The target was an acylphosphatase from Armatimonadota, possibly a single domain of the protein.

Target sequence: MIRLSAKVQGHVQGVGFRYWAHHTAQRLTGMGGGYVKNLADGSVEVEAEALERAPLQAFLAELHRGPAQAQVTAVEAHWEEEVEGRHLAFRVV

Starting nanobody (both chains numbered sequentially): QVQLVESGGALVQPGGSLRLSCAASGFTSKPLMARWYRQAPGKEREWVAGMFFKEDYTSYEDSVKGRFTISRDDARNTVYLQMNSLKPEDTAVYYCNVFSSRDYWGQGTQVTVSS

Structure prediction before any mutation:
């Protein structure tokens, strides 16, 4: 599988970001599992897995936009290829 | 042509048990994982249980953990959901999802838990 790890920075907590990310991941075809989590520094940590890069690229593009109430200032993305999957669903942590 | 057919949904009393089946056909390569989702009236579809085929790794939504068991029969290309200690809140349409090069969905099977 391919794994996307992202750290989303900006005004991204307390704005419905995690619920929006969960809904967005469920909407995208070809998405495996992952998680979304608030971090103590005010950022949001996201991990997502798929067999193809295209669904994850679409998800990353959505993370740069965020829900209407969020202000995303940066997304630090990291990609791992040919990994064993470890998430059976996309979950809010 | 990939097909997933769920069966085993029924009306059952609280505390009862059901076993759902998801018969898979038409795959050209071995699937990576199977998942069960459910959707109650007026609610969003939610993940219930899943397994990776390569290892016997399984995981469950917290509300069903200890009551539901996902399993498989490779000879029959079938995935199961054993549901025990059923509660009224388990009432939903249950969907099988199989993930290979893309995800595939069944039509769903209705489970109703009512006295």
């Amino acid at each position: 599988m391919i794994r996307l790890s992202a750290k989303v920075q900006g005004h991204v907590q307390g704005v419905g970001f995690r619920y929006w990310a969960h809904h967005t991941a469920q909407r995208l075809t070809g998405m495996g599992g992952g998680y979304v989590k608030n971090l103590a520094d005010g950022s949001v940590e996201v991990e997502a897995e798929a067999l193809e890069r295209a669904p994850l690229q679409a998800f990353l593009a959505e993370l740069h936009r965020g829900p209407a109430q969020a202000q995303v200032t940066a997304v630090e993305a990291h990609w791992e290829e040919e990994v064993e999957g470890r998430h059976l669903a996309f979950r809010v942590v | 042509q990939v097909q997933l057919v769920e069966s085993g949904g029924a009306l059952v009393q609280p505390g009862g048990s059901l076993r759902l089946s998801c018969a898979a056909s038409g795959f050209t390569s071995k699937p990576l994982m199977a998942r069960w989702y459910r959707q109650a009236p007026g609610k969003e579809r939610e993940w219930v249980a899943g397994m990776f085929f390569k290892e016997d790794y399984t995981s469950y939504e917290d509300s069903v953990k200890g009551r539901f068991t996902i399993s498989r029969d490779d000879a029959r290309n079938t995935v199961y959901l054993q549901m025990n200690s059923l509660k009224p809140e388990d009432t939903a349409v249950y969907y099988c999802n199989v993930f290979s090069s893309r995800d595939y969905w069944g039509q769903g099977t209705q489970v109703t838990v009512s006295s």

All structures and outcomes below came from prediction, and no affinity was measured.

## Trial 1: Gly50Tyr and Phe99Tyr

Binder Gly50 in CDR2, which grazed target Leu88, and Phe99 in CDR3, which packed on target Gly30, Met31, Gly32 and Leu51, both became tyrosine. The pair was computed to be strongly unfavorable, and the starting design remained the parent. No reliable pose emerged; either a ring replacing glycine or a buried hydroxyl might have disrupted the fit.

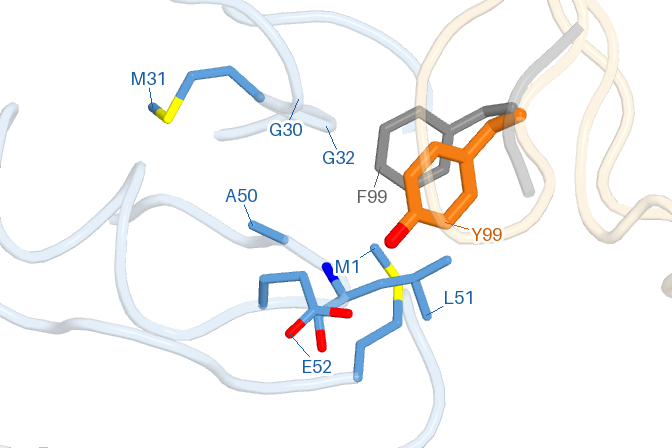
Phe99Tyr overlaid on the parent's pose near target Gly30–Gly32 and Leu51, with the old side chain gray, the new orange and the target blue. Only one of the repeated predictions is pictured each time, with dashes for its possible hydrogen bonds; the text follows the consensus of the predictions, so the two can differ.

## Trial 2: Phe52Ile and Phe99Tyr

Phe99Tyr was paired with Phe52Ile, replacing a CDR2 ring that lay along the target's Gly85–Leu88 loop. The variant was far inferior by the score and was discarded. It could not be placed confidently. Isoleucine may have covered the loop poorly, although Tyr99 was common to both trials.

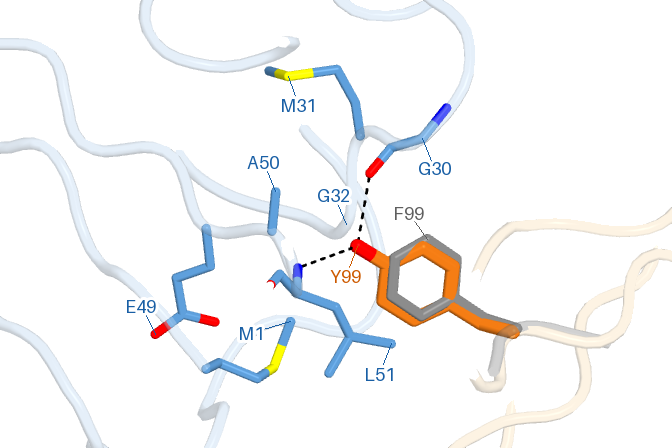
Phe99Tyr beside target Met1, Gly30–Gly32 and Leu51.

## Trial 3: Ser101Val and Asp103Tyr

In CDR3, Ser101 brushed target Leu51 and Glu52, while Asp103 hydrogen-bonded to the backbone of target Gly30. Replacing them with valine and tyrosine was computed to be very unfavorable, so the parent stayed. The pose was uncertain, perhaps because tyrosine could not reproduce the short carboxylate's bond.

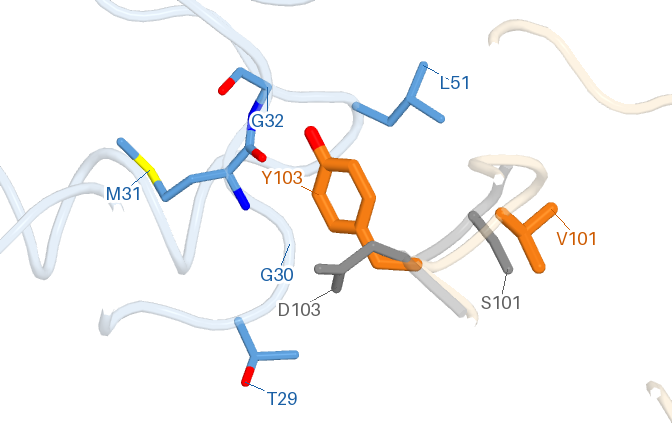
Asp103Tyr and Ser101Val overlaid on the parent's pose near target Thr29–Gly32 and Leu51.

## Trial 4: Leu32Tyr and Phe53Leu

Leu32Tyr altered a CDR1 residue packed on target Met1 and Leu51, and Phe53Leu a CDR2 residue without stable target contact. This design was superior by the score and became the parent. Tyr32 kept both contacts and reached target Gly85, hydrogen-bonding to its backbone; framework Glu44 also gained packing on target His23. With Leu53 still disengaged, tyrosine's reach was the likelier explanation, though it was not isolated.

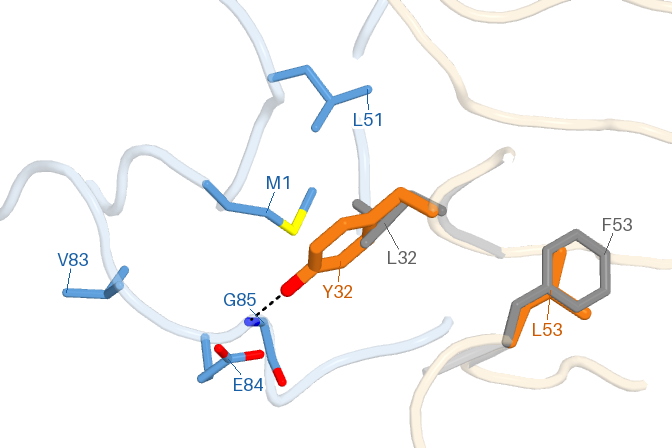
Leu32Tyr and Phe53Leu with target Met1, Leu51 and Val83–Gly85.

## Trial 5: Phe99Leu and Ser101Glu

Phe99, then touching target Met1, Gly30–Gly32 and Leu51, became leucine, while Ser101, at the edge of target Leu51 and Glu52, became glutamate. The substitutions were computed to be favorable and were carried forward. Leu99 touched only Gly30 and Leu51, Glu101 remained peripheral, and binder Met33 gained packing on target Met1. A smaller residue at 99 may have let its neighbors settle better.

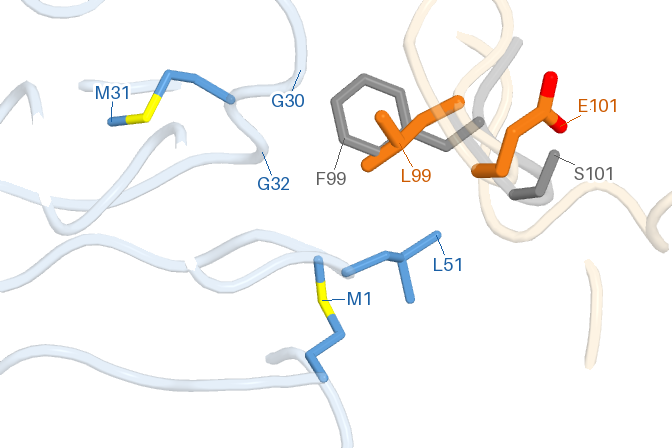
Phe99Leu and Ser101Glu with target Met1, Gly30–Gly32 and Leu51.

## Trial 6: Tyr32His and Tyr57Asn

Histidine replaced Tyr32, with its bond to target Gly85, and asparagine replaced CDR2 Tyr57, which rested on target Leu88. The score was essentially unchanged, and the parent was retained. His32 kept Met1 and Leu51 but lost the bond, Asn57 only grazed Leu88, and binder Met33 gained target Gly32. Neither weakened contact therefore appeared essential.

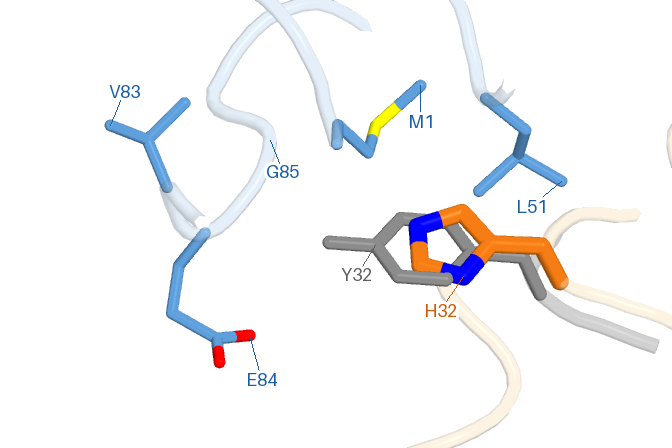
Tyr32His with target Met1, Leu51 and Val83–Gly85.

## Trial 7: Lys54Phe and Leu99Phe

CDR2 Lys54 formed a salt bridge with target Glu84, and Leu99 packed on target Gly30 and Leu51; both became phenylalanine. By the score the result was far inferior, and it was dropped. Phe54 found no stable partner. Phe99 touched more of the target, but binder Arg35 lost its hydrogen bonds to the backbone of target Met31 and Gly32, and Met33 left Met1. The extra packing apparently could not repay these losses.

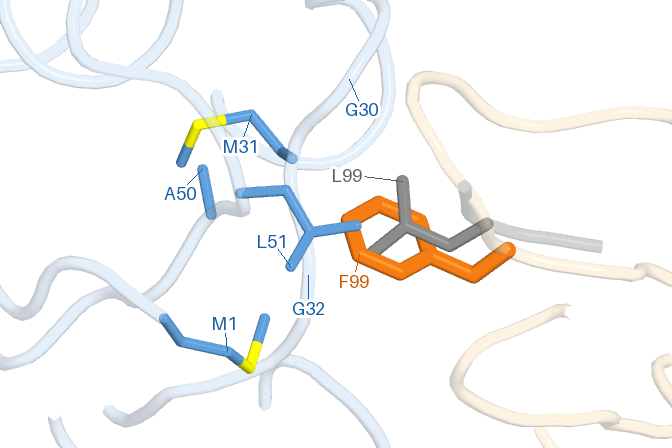
Leu99Phe with target Met1, Gly30–Gly32 and Leu51.

## Trial 8: Tyr32Trp and Asp103Phe

Tyr32Trp and Asp103Phe replaced the residues bonded to the backbone of target Gly85 and Gly30, respectively. Together they were computed to be highly unfavorable and were not kept. No dependable pose was obtained. Phenylalanine cannot supply aspartate's hydrogen bond, and tryptophan may have been too bulky.

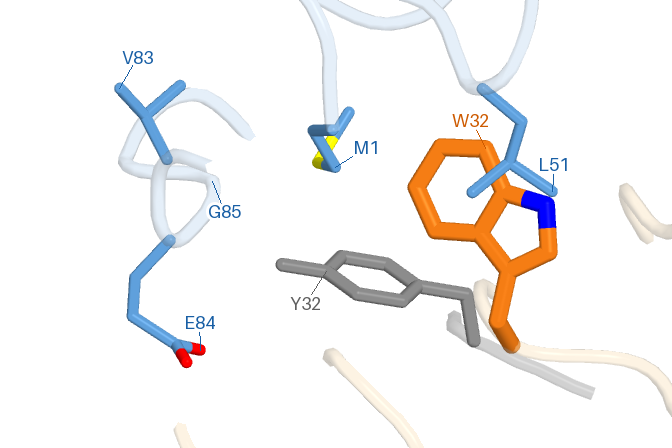
Tyr32Trp with target Met1, Leu51 and Val83–Gly85.

## Trial 9: Gly50Arg and Leu99Met

Arginine replaced Gly50, close to target Leu88, and methionine replaced Leu99, on target Gly30 and Leu51. The parent remained, as the variant was far inferior by the score. Its placement was unresolved. As with Gly50Tyr, a large side chain may have lacked room, although methionine's effect could not be separated.

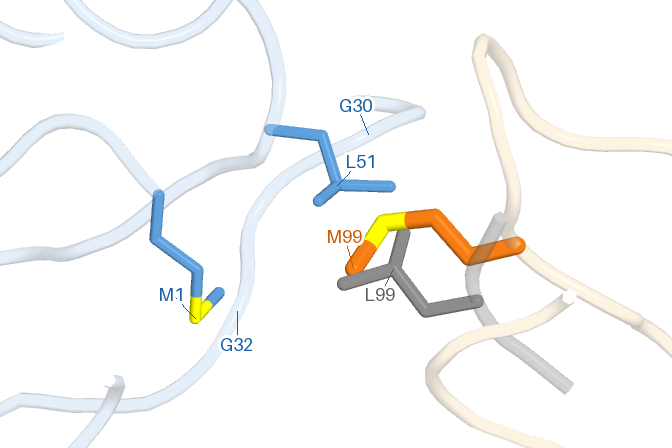
Leu99Met with target Met1, Gly30, Gly32 and Leu51.

## Trial 10: Arg35Trp and Phe52Tyr

Arg35Trp removed the CDR1 side chain bonded to target Met31 and Gly32, while Phe52Tyr added a hydroxyl to the ring on target Gly85–Leu88. This combination was computed to be strongly unfavorable and was set aside. Without a trustworthy pose, the cause was unclear, but rigid tryptophan would poorly mimic arginine's several hydrogen-bond donors.

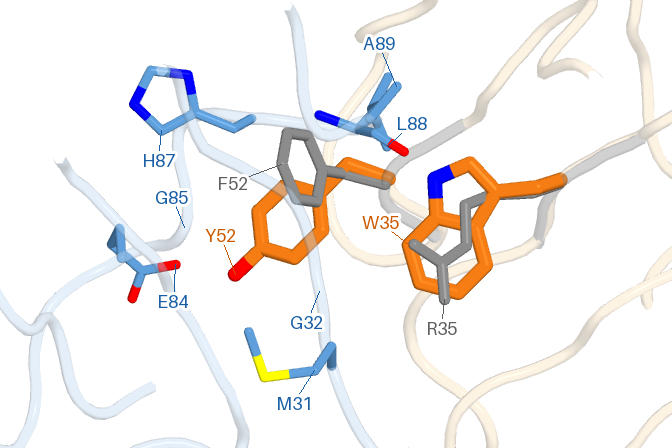
Phe52Tyr and Arg35Trp overlaid on the parent's pose near target Met31, Gly32, His87 and Leu88.

## Trial 11: Leu99Phe and Asp103Ser

Leu99Phe, beside target Gly30 and Leu51, was combined with Asp103Ser, which shortened the side chain bonded to Gly30. Far inferior by the score, the variant was abandoned. Ser103 merely brushed target Met31. Phe99 packed broadly, yet binder Arg35 lost its Met31 bond, Met33 left Met1, and the Lys54 salt bridge disappeared, suggesting a shift across the interface.

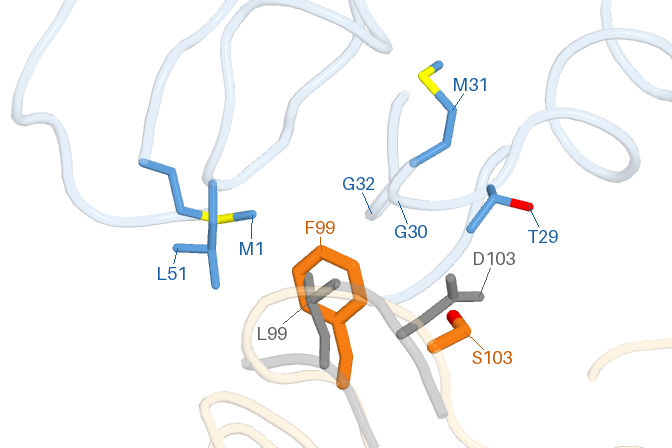
Leu99Phe and Asp103Ser with target Met1, Thr29–Gly32 and Leu51.

## Trial 12: Tyr32Leu and Leu99Phe

Two starting residues were restored, replacing Tyr32 on target Met1, Leu51 and Gly85, and Leu99 on target Gly30 and Leu51. The reversion was computed to be very unfavorable and was not adopted. Leu32 lacked the Gly85 bond, and binder Asp103 lost its Gly30 bond. As in both earlier Leu99Phe variants, Met33 left target Met1, suggesting that the ring displaced it.

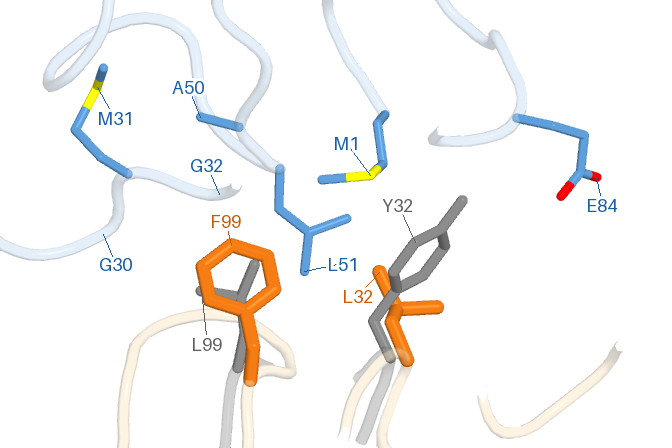
Leu99Phe and Tyr32Leu with target Met1, Gly30–Gly32, Leu51 and Glu84.

## Trial 13: Tyr32Leu and Phe52Leu

Leucine replaced both Tyr32, bonded to target Gly85, and Phe52, spanning target Gly85–Leu88. The design was greatly inferior by the score, leaving the parent in place. Leu32 retained Met1 and Leu51, Leu52 reached only Leu88, and binder Leu99 lost Leu51. Reduced coverage of the Gly85–Leu88 loop probably contributed.

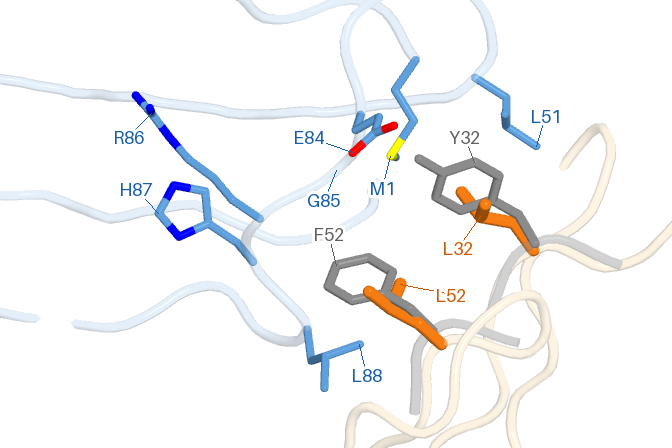
Tyr32Leu and Phe52Leu with target Met1, Leu51 and Glu84–Leu88.

## Trial 14: Glu55Ser and Arg102Pro

CDR2 Glu55, near the similarly charged target Glu84, became serine, and CDR3 Arg102, in slight contact with target Thr29, became proline. The pair was computed to be favorable and gave a new parent. Ser55 made no lasting contact, Pro102 packed on Thr29, and binder Glu101 approached target Glu52. Relieved repulsion at Glu84, added packing or a stiffer CDR3 could each have outweighed that new pairing of like charges.

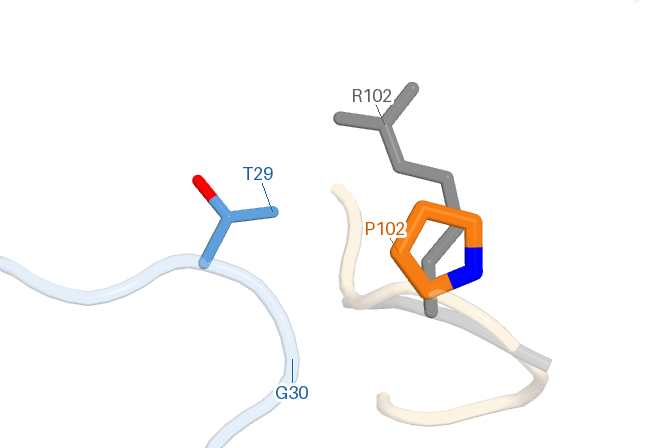
Arg102Pro with target Thr29 and Gly30.

## Trial 15: Arg35Thr and Glu101Asn

Arg35Thr shortened the residue bonded to target Met31 and Gly32, and Glu101Asn neutralized one packed on target Leu51 and Glu52. The variant was inferior by the score and was not retained. Asn101 hydrogen-bonded to Glu52, but Thr35 only grazed target Leu88, and binder Met33 left Met1. Losing arginine's backbone bonds plausibly outweighed the improved polar pairing.

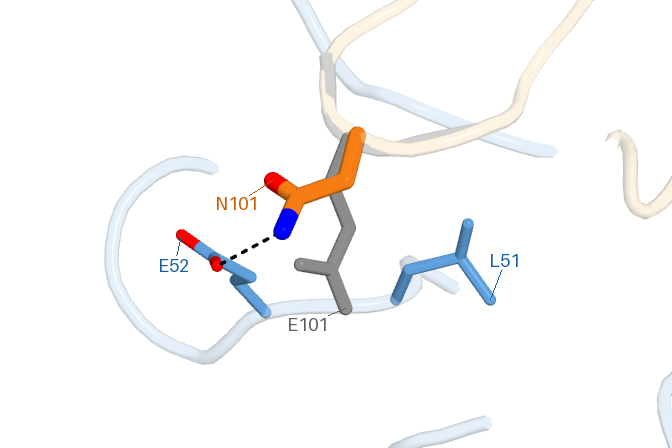
Glu101Asn with target Leu51 and Glu52.

## Trial 16: Arg35Asn and Asp103Ile

Arg35Asn and Asp103Ile changed both side chains bonded to the target's Gly30–Gly32 backbone. They were computed to be strongly unfavorable, and the parent stood. Asn35 bonded instead to the backbone of target Leu88, Ile103 scarcely reached target Thr29, and binder Trp47 lost Leu88. The replacement bond apparently could not compensate for releasing the Gly30–Gly32 loop.

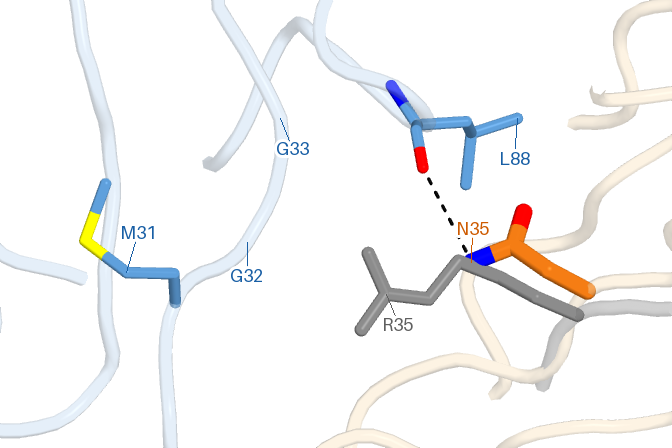
Arg35Asn with target Met31–Gly33 and Leu88.

## The final design

The best design came from trial 14 and carried Leu32Tyr, Phe53Leu, Glu55Ser, Phe99Leu, Ser101Glu and Arg102Pro. It was far superior to the start by the score, with a confidently predicted interface.

Final sequence: QVQLVESGGALVQPGGSLRLSCAASGFTSKPYMARWYRQAPGKEREWVAGMFLKSDYTSYEDSVKGRFTISRDDARNTVYLQMNSLKPEDTAVYYCNVLSEPDYWGQGTQVTVSS

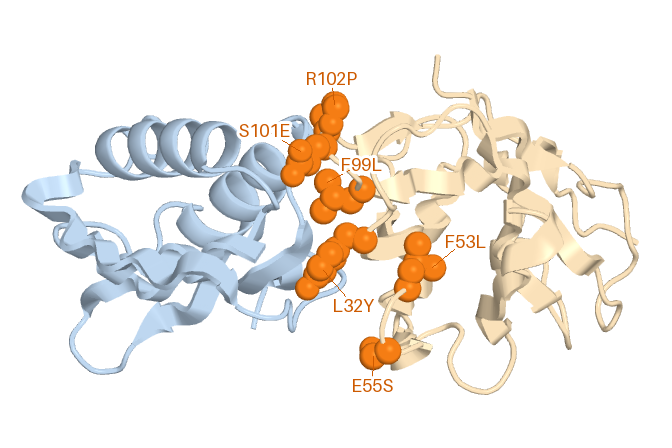
The final complex, with the target pale blue, the binder pale orange and substituted side chains as orange spheres.

Because substitutions came in pairs, individual preferences remained inferences. The predictions favored binder Arg35 and Asp103 bonding to the target's Gly30–Gly32 backbone, with compact Leu99 and Pro102 packing nearby. Target Met1 and Leu51 suited tyrosine at binder position 32, or possibly histidine, with Met33 alongside on Met1. The target's loop around Leu88 was covered by Phe52, framework Trp47 and the more replaceable Tyr57, while target Glu84 suited positive Lys54 and a neutral residue at 55.

The predictions argued against large side chains at binder position 50, aromatic rings at 99, and replacing Arg35, Phe52 or Asp103. Overall, they favored modest packing that preserved the hydrogen bonds to the target's Gly30–Gly32 backbone.